# Minibinder variants against a DUF1694 domain-containing protein

Target, a DUF1694 domain-containing protein: MTDINKTILEKAAGPSRFNPDEQRRFLETYEERVIASCTLVEARESKYLEHYSTILTEISERFDPVLVKISPALDESSQLQYLKKTKDLGLVASIVSDDCRHSPFGFIIHTDHPSGIDPTDLRLQYPDLFEKKQETSAPEKKSFWKRLFG

Starting minibinder: SHNESEEEERRRIMAMLDAIQAMLQAIKRILIKMLKAAMKKGGEDSPASQIIQTMLRIVQQMLQIVRELKRQQ

Backbone model:
Amino acid sequence: MTDINKTILEKAAGPSRFNPDEQRRFLETYEERVIASCTLVEARESKYLEHYSTILTEISERFDPVLVKISPALDESSQLQYLKKTKDLGLVASIVSDDCRHSPFGFIIHTDHPSGIDPTDLRLQYPDLFEKKQETSAPEKKSFWKRLFG
Amino acid sequence: SHNESEEEERRRIMAMLDAIQAMLQAIKRILIKMLKAAMKKGGEDSPASQIIQTMLRIVQQMLQIVRELKRQQ
Repeated sequence: MTDINKTILEKAAGPSRFNPDEQRRFLETYEERVIASCTLVEARESKYLEHYSTILTEISERFDPVLVKISPALDESSQLQYLKKTKDLGLVASIVSDDCRHSPFGFIIHTDHPSGIDPTDLRLQYPDLFEKKQETSAPEKKSFWKRLFG
Repeated sequence: SHNESEEEERRRIMAMLDAIQAMLQAIKRILIKMLKAAMKKGGEDSPASQIIQTMLRIVQQMLQIVRELKRQQ
């Protein structure tokens, strides 16, 4: 299991791309390979955990492989919930080294090649799921399904 | 010669693994579509969603095995 994940990363990374500051900031991955990201504060918000499996399923339709890195600075309960939800979909996830504890990211969803995604912020990619509402939350479900099926 | 026969066998094994991988990837795509529909209808904790997640985990495990077998060739 671990050897297969390591092989995928080695095939994609290449030695000439190694930058320790980039690795620490982007949770042991490369900025160009990020599909989606959120901050530590965002990762603790209930809406991010609530929509996580749906977002991962949508991303898995567009990218292969899909991998997740989880910040060591995130609280243990949140770490374990994201880890479980990722593994329930059969995807590889890890809580990265404590060397990454100063990263602003709560988790990063990534692949093994340049993703072509900019910006990578989850809230910008799925605005209907994370918009603050004054009167209704029902429309965000409808808008989400339109993107998934359309 | 003997070496040519071994290379033909490796090519045939790799072709079989490629075909299996393509079939598993096609199954994965179908399961992802089914999961999206099940989650829309009953949520991620619904019995239908849970069954499809289990199938998806199995297919992903099979893909990992195929990738490892291809690496050994």

All structures and binding outcomes here are computed predictions, with no affinity measurements behind them.

1. Q60M replaces a glutamine on binder helix 2 that rests against target G90. The variant's predicted interaction loses strength against the starting sequence, which remains the working design. M60 still meets G90, but binder K36 stops packing against target T57 and E61. A polar amide may suit the backbone of this target loop better than methionine does.

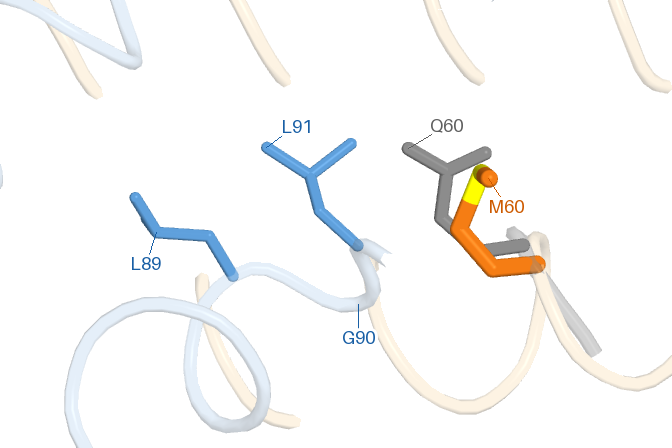
Q60M beside target L89, G90 and L91, with the old side chain in gray, the new one in orange and target residues in blue. Each close-up shows one of several predicted models, with close polar atoms joined by dashes; the discussion ignores those that don't recur across predictions.

2. E44D shortens a binder loop residue that hydrogen-bonds to target S53 and forms a salt bridge with target K85. The variant is predicted to be about as good a binder as the working design and is not kept. D44 loses these links and only grazes target T54, suggesting that they contribute little in this setting.

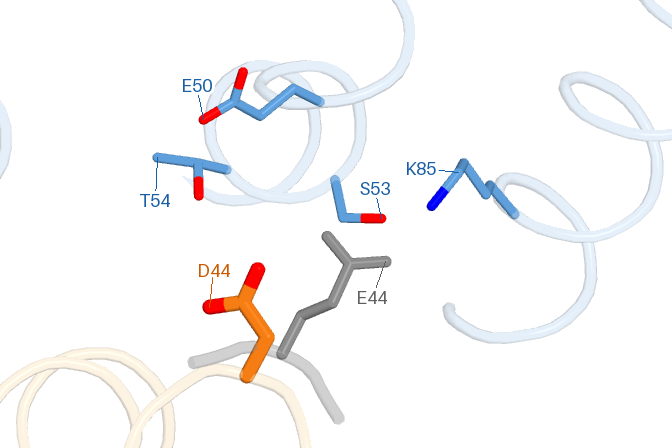
E44D with target E50, S53, T54 and K85.

3. R67H changes the arginine on binder helix 2 that forms a salt bridge with target D64. In the modelled complex, the variant binds less favorably than the working design and is dropped. H67 cannot be placed reliably. Histidine is shorter and mostly uncharged, so it is probably a poor partner for the aspartate.

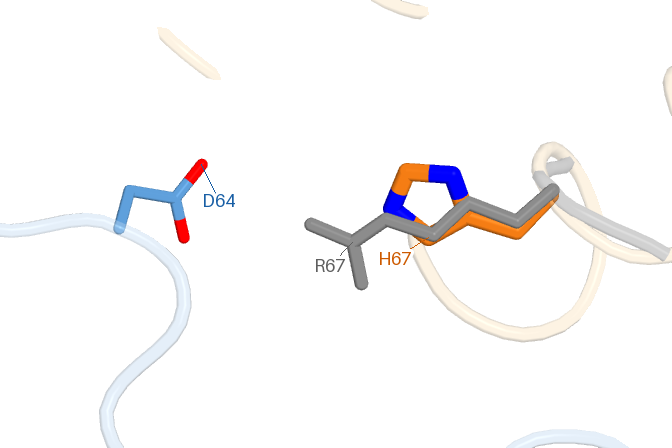
R67H near target D64, with the variant laid onto the working design's pose.

4. K33A trims a lysine on binder helix 1 that only brushes target E61. Set against the working design, the variant shows much the same predicted binding and is not adopted. A33 is just as marginal a neighbor of E61, so the lysine seems to add little here.

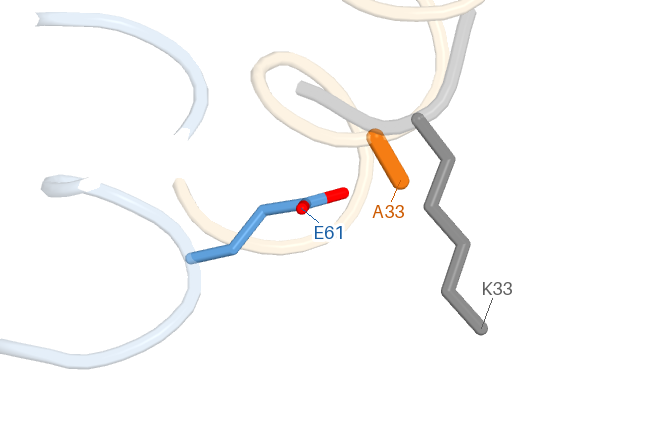
K33A beside target E61.

5. Q53H/L56V alters binder helix 2, where Q53 lightly touches target D88 and L89, and L56 packs against L89. With this pair, the binder is expected to bind far less tightly, and the working design stands. The model gives no dependable placement for the new residues. Valine may be too short to cover L89, but its effect cannot be separated from the histidine's.

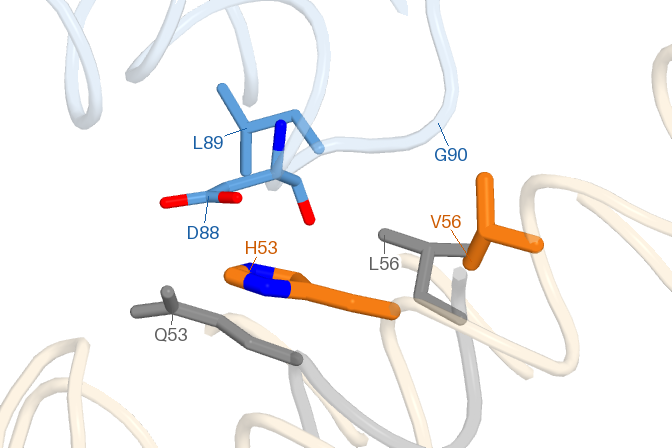
Q53H/L56V with target D88, L89 and G90.

6. K28A replaces the lysine on binder helix 1 that makes a salt bridge to target D64. The computed interaction loses a great deal of strength against the working design, so K28 stays. The variant's pose is uncertain, but alanine cannot form the bridge. Together with R67H, this suggests that D64 favors long, positively charged partners from both binder helices.

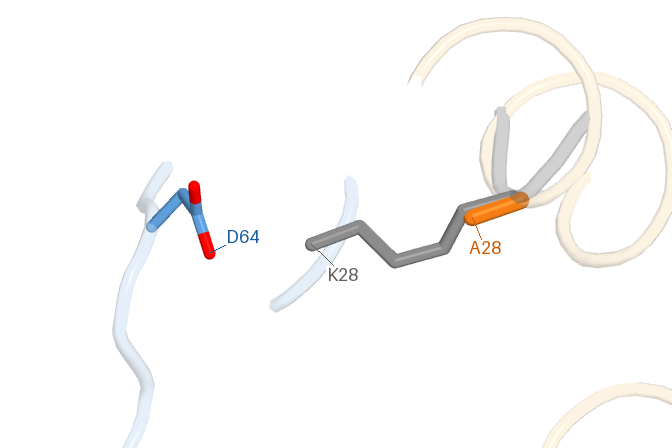
K28A near target D64, with the variant superimposed on the working design's pose.

7. K40D reverses the charge of a residue on binder helix 1 that lies against target W145 and F149. The variant is predicted to be roughly as good a binder as the working design, which is retained. D40 has no stable contact with the target, so the lysine's packing on these aromatic rings appears dispensable in this background.

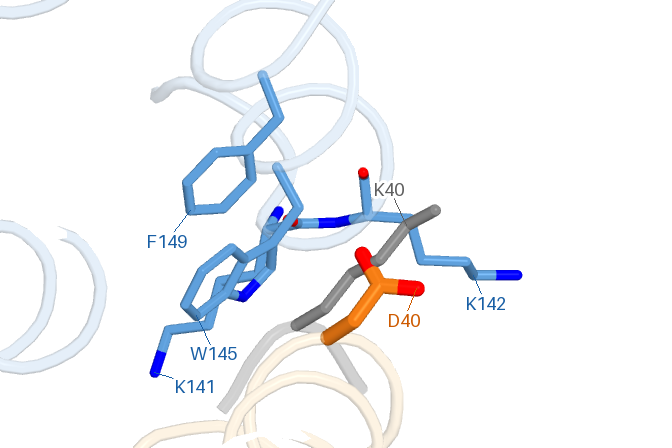
K40D with target K141, K142, W145 and F149.

8. K40V/R67K changes both the binder lysine lying on target W145 and F149 and the binder arginine paired with target D64. In the modelled complex, the variant binds far less favorably than the working design and is discarded. Neither new residue has a reliable position. Lysine keeps the charge but may miss arginine's reach, and valine is a poor helix former; either could contribute.

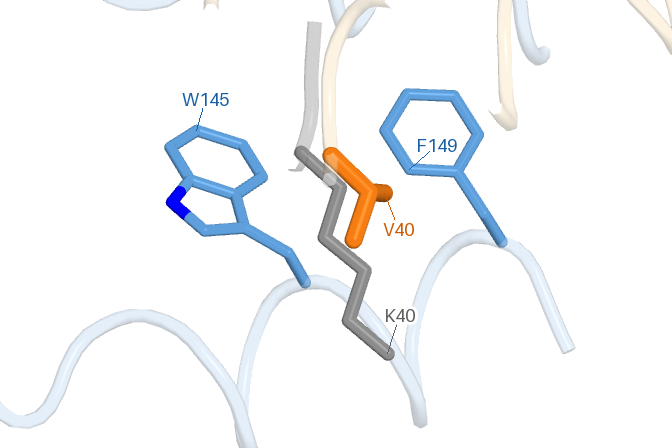
The K40V substitution beside target W145 and F149.

9. L35Q/R71H replaces a leucine on binder helix 1 that skims target T57 and L89, and an arginine on helix 2 with no lasting target contact. Compared with the working design, its predicted binding is far inferior, and neither substitution is kept. The pose is too uncertain for contacts to explain this. A polar residue at 35 might disturb packing between the binder's helices, though L35Q is not tested alone.

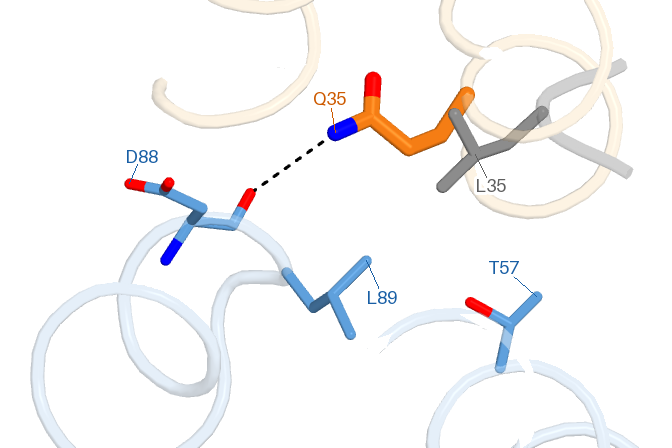
The L35Q substitution with target T57, D88 and L89.

10. Q53M replaces the glutamine on binder helix 2 that just reaches target D88 and L89. With Q53M, the binder is expected to bind more tightly, and this variant becomes the working design. M53 packs against L89. A flexible, nonpolar side chain probably fits the leucine's surface better than an amide does.

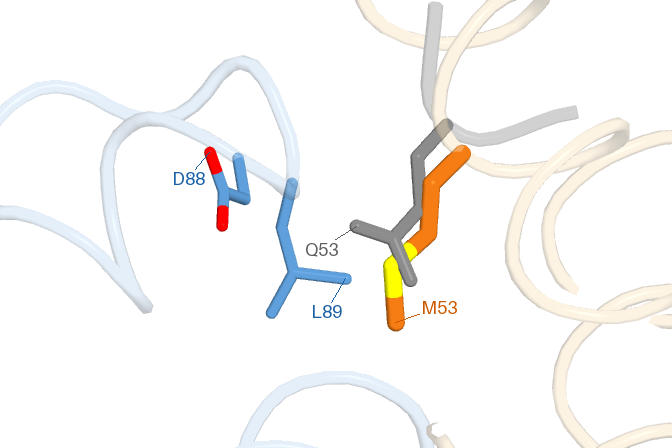
Q53M beside target D88 and L89.

11. R57E changes an arginine on binder helix 2 that lies against target D88 and hydrogen-bonds to its backbone. The predicted interaction weakens sharply against the working design, so R57 stays. E57 rests on target G90 instead, and binder Q60 loses its hydrogen bond to the G90 backbone. Gains elsewhere, including a salt bridge from binder R67 to target D64, do not compensate. Glutamate cannot donate a hydrogen bond to a backbone carbonyl and may also be repelled by D88.

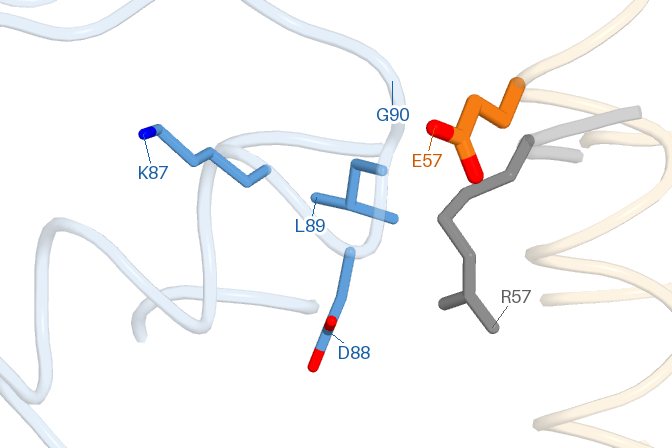
R57E with target K87, D88, L89 and G90.

12. L35M/E44Y alters binder L35, now packed against target T57, and binder E44, which is hydrogen-bonded to target S53 and paired with target K85. The variant is predicted to be a much worse binder than the working design and is set aside. M35 makes no steady contact with the target. Y44 lies against target S53 and D88 and hydrogen-bonds to D88, but the K85 bridge is gone. Since E44D loses that bridge without clear cost, tyrosine's bulk or the loss of leucine is the likelier cause.

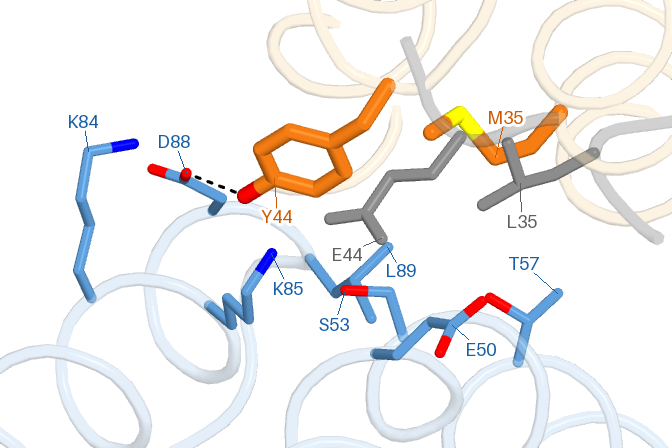
L35M/E44Y with target residues including S53, T57, K85, D88 and L89.

13. K36Y/L56F puts aromatic rings in place of binder K36, which forms a salt bridge from helix 1 to target E61, and binder L56, which now only grazes target L89. In the modelled complex, the variant binds much less favorably than the working design and is not kept. Neither ring can be located with confidence. One or both may be too bulky or rigid for the space available.

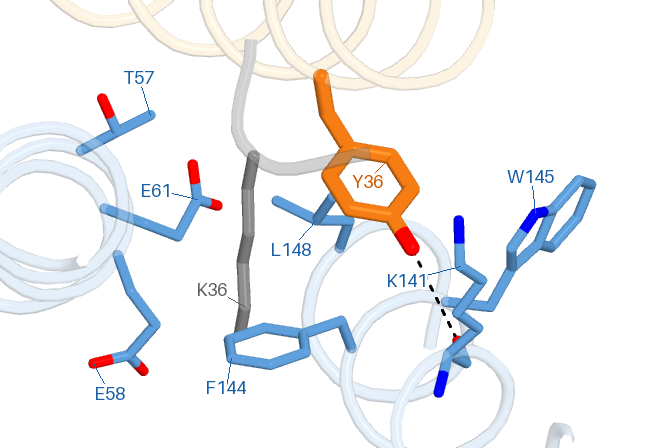
The K36Y substitution with target residues including T57, E58, E61, W145 and L148.

14. K33R/K36L changes two lysines on binder helix 1: K33 hardly reaches target E61, while K36 packs against it and forms a salt bridge. Set against the working design, the variant shows far superior predicted binding, and both substitutions are carried forward with Q53M. R33 takes over the E61 bridge, lies against target F149 and hydrogen-bonds to the backbone of target L148. L36 nestles among target T57, E58, W145, L148 and F149. Binder A37 also gains contact with F149, and binder K40 with W145 and F149. The pair seems to divide the work, with leucine filling a largely nonpolar patch while arginine satisfies the nearby charge, but neither can be credited alone.

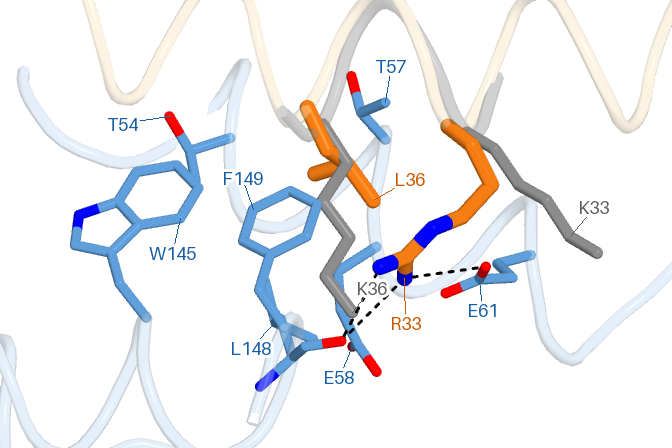
K33R/K36L with target T54, T57, E58, E61, W145, L148 and F149.

15. L36K/E44Y returns lysine to binder position 36, where leucine contacts target T57, E58, W145, L148 and F149, and replaces the binder glutamate linked to target S53 and K85. The computed interaction loses much of its strength against the working design, which is unchanged. K36 meets T57 and bridges to target E61 but leaves the aromatic patch, and binder R33 loses its hold on L148 and F149. Y44 touches S53 and hydrogen-bonds to target D88. Lost nonpolar packing is a plausible cause, although E44Y, also present in design 12, may share responsibility.

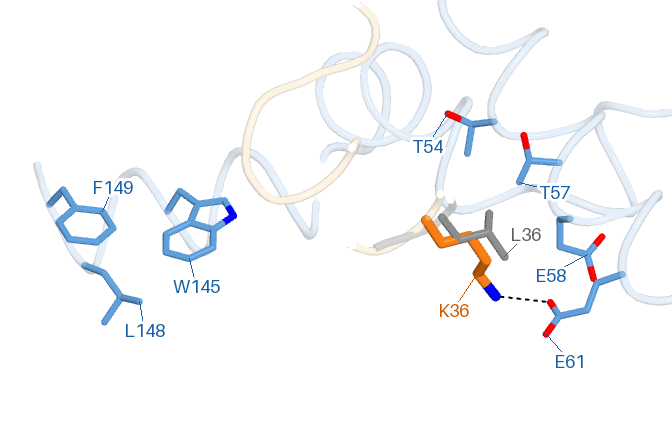
The L36K substitution with target residues including T57, E61, W145, L148 and F149.

16. K40I replaces the lysine on binder helix 1 that lies across target W145 and F149. The variant is predicted to be a worse binder than the working design, so K40 stays. I40 still meets both rings, but binder R33 loses its salt bridge to target E61, its hydrogen bond to target L148 and its packing on F149. As K40D is tolerated before R33 is present, the cost may come from the branched side chain unsettling that arginine's contacts.

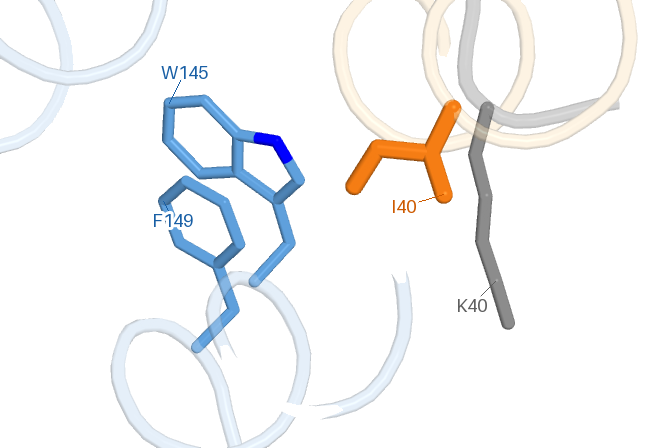
K40I beside target W145 and F149.

17. I32A shrinks a residue on binder helix 1 that sits against target S60 and E61. The variant is predicted to be a better binder than the working design and replaces it. A32 keeps contact with E61, binder K28 gains hydrogen bonds to the backbone of target S60 and F63, and binder Q25 now packs against target D64. The smaller side chain probably lets the helix settle closer to this target loop.

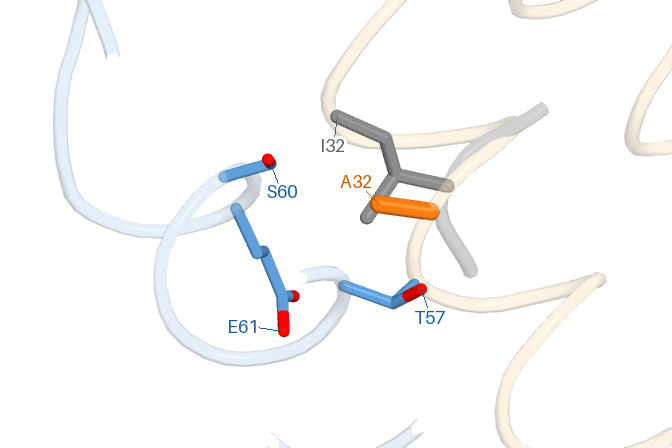
I32A with target T57, S60 and E61.

The best design overall is design 17, which carries I32A/K33R/K36L/Q53M. It is predicted to bind far better than the starting sequence, and its interface is modelled with confidence.

Final sequence: SHNESEEEERRRIMAMLDAIQAMLQAIKRILARMLLAAMKKGGEDSPASQIIMTMLRIVQQMLQIVRELKRQQ

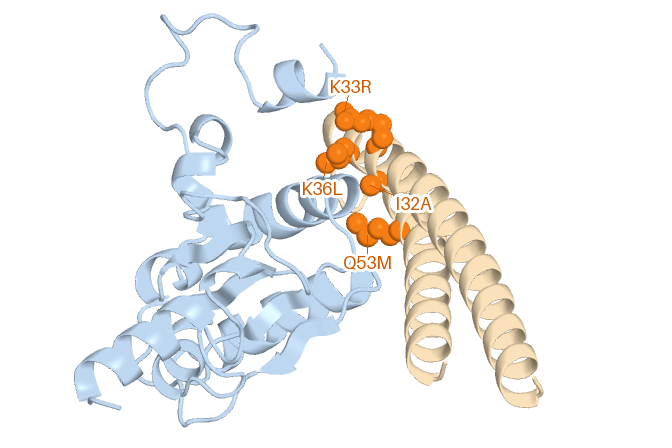
The whole final complex, with the target in pale blue, the binder in pale orange and the side chains that differ from the start as orange spheres.

On binder helix 1, the predictions favor long, positively charged side chains facing the target's acidic residues: K28 at D64, supported by R67 from helix 2, and R33 at E61. In combination with R33, they favor leucine at binder position 36, between the target helix bearing T57 and the nonpolar patch of W145, L148 and F149. Alanine is preferred to isoleucine at binder position 32, apparently because it lets K28 reach the target backbone.

On binder helix 2, the predictions favor a flexible, nonpolar M53 against target L89, and hydrogen-bond donors, R57 and Q60, near the backbone of target D88 to G90. The binder's loop position 44 tolerates either glutamate or aspartate in the starting background.

The single substitutions to avoid in the binder, by these predictions, are those that remove the positive charge at 28 or 67, reverse it at 57, put methionine at 60, or put isoleucine at 40 alongside R33. Replacing L35 or L56, or placing tyrosine at 36 or 44, also looks unfavorable, though that evidence comes only from paired substitutions.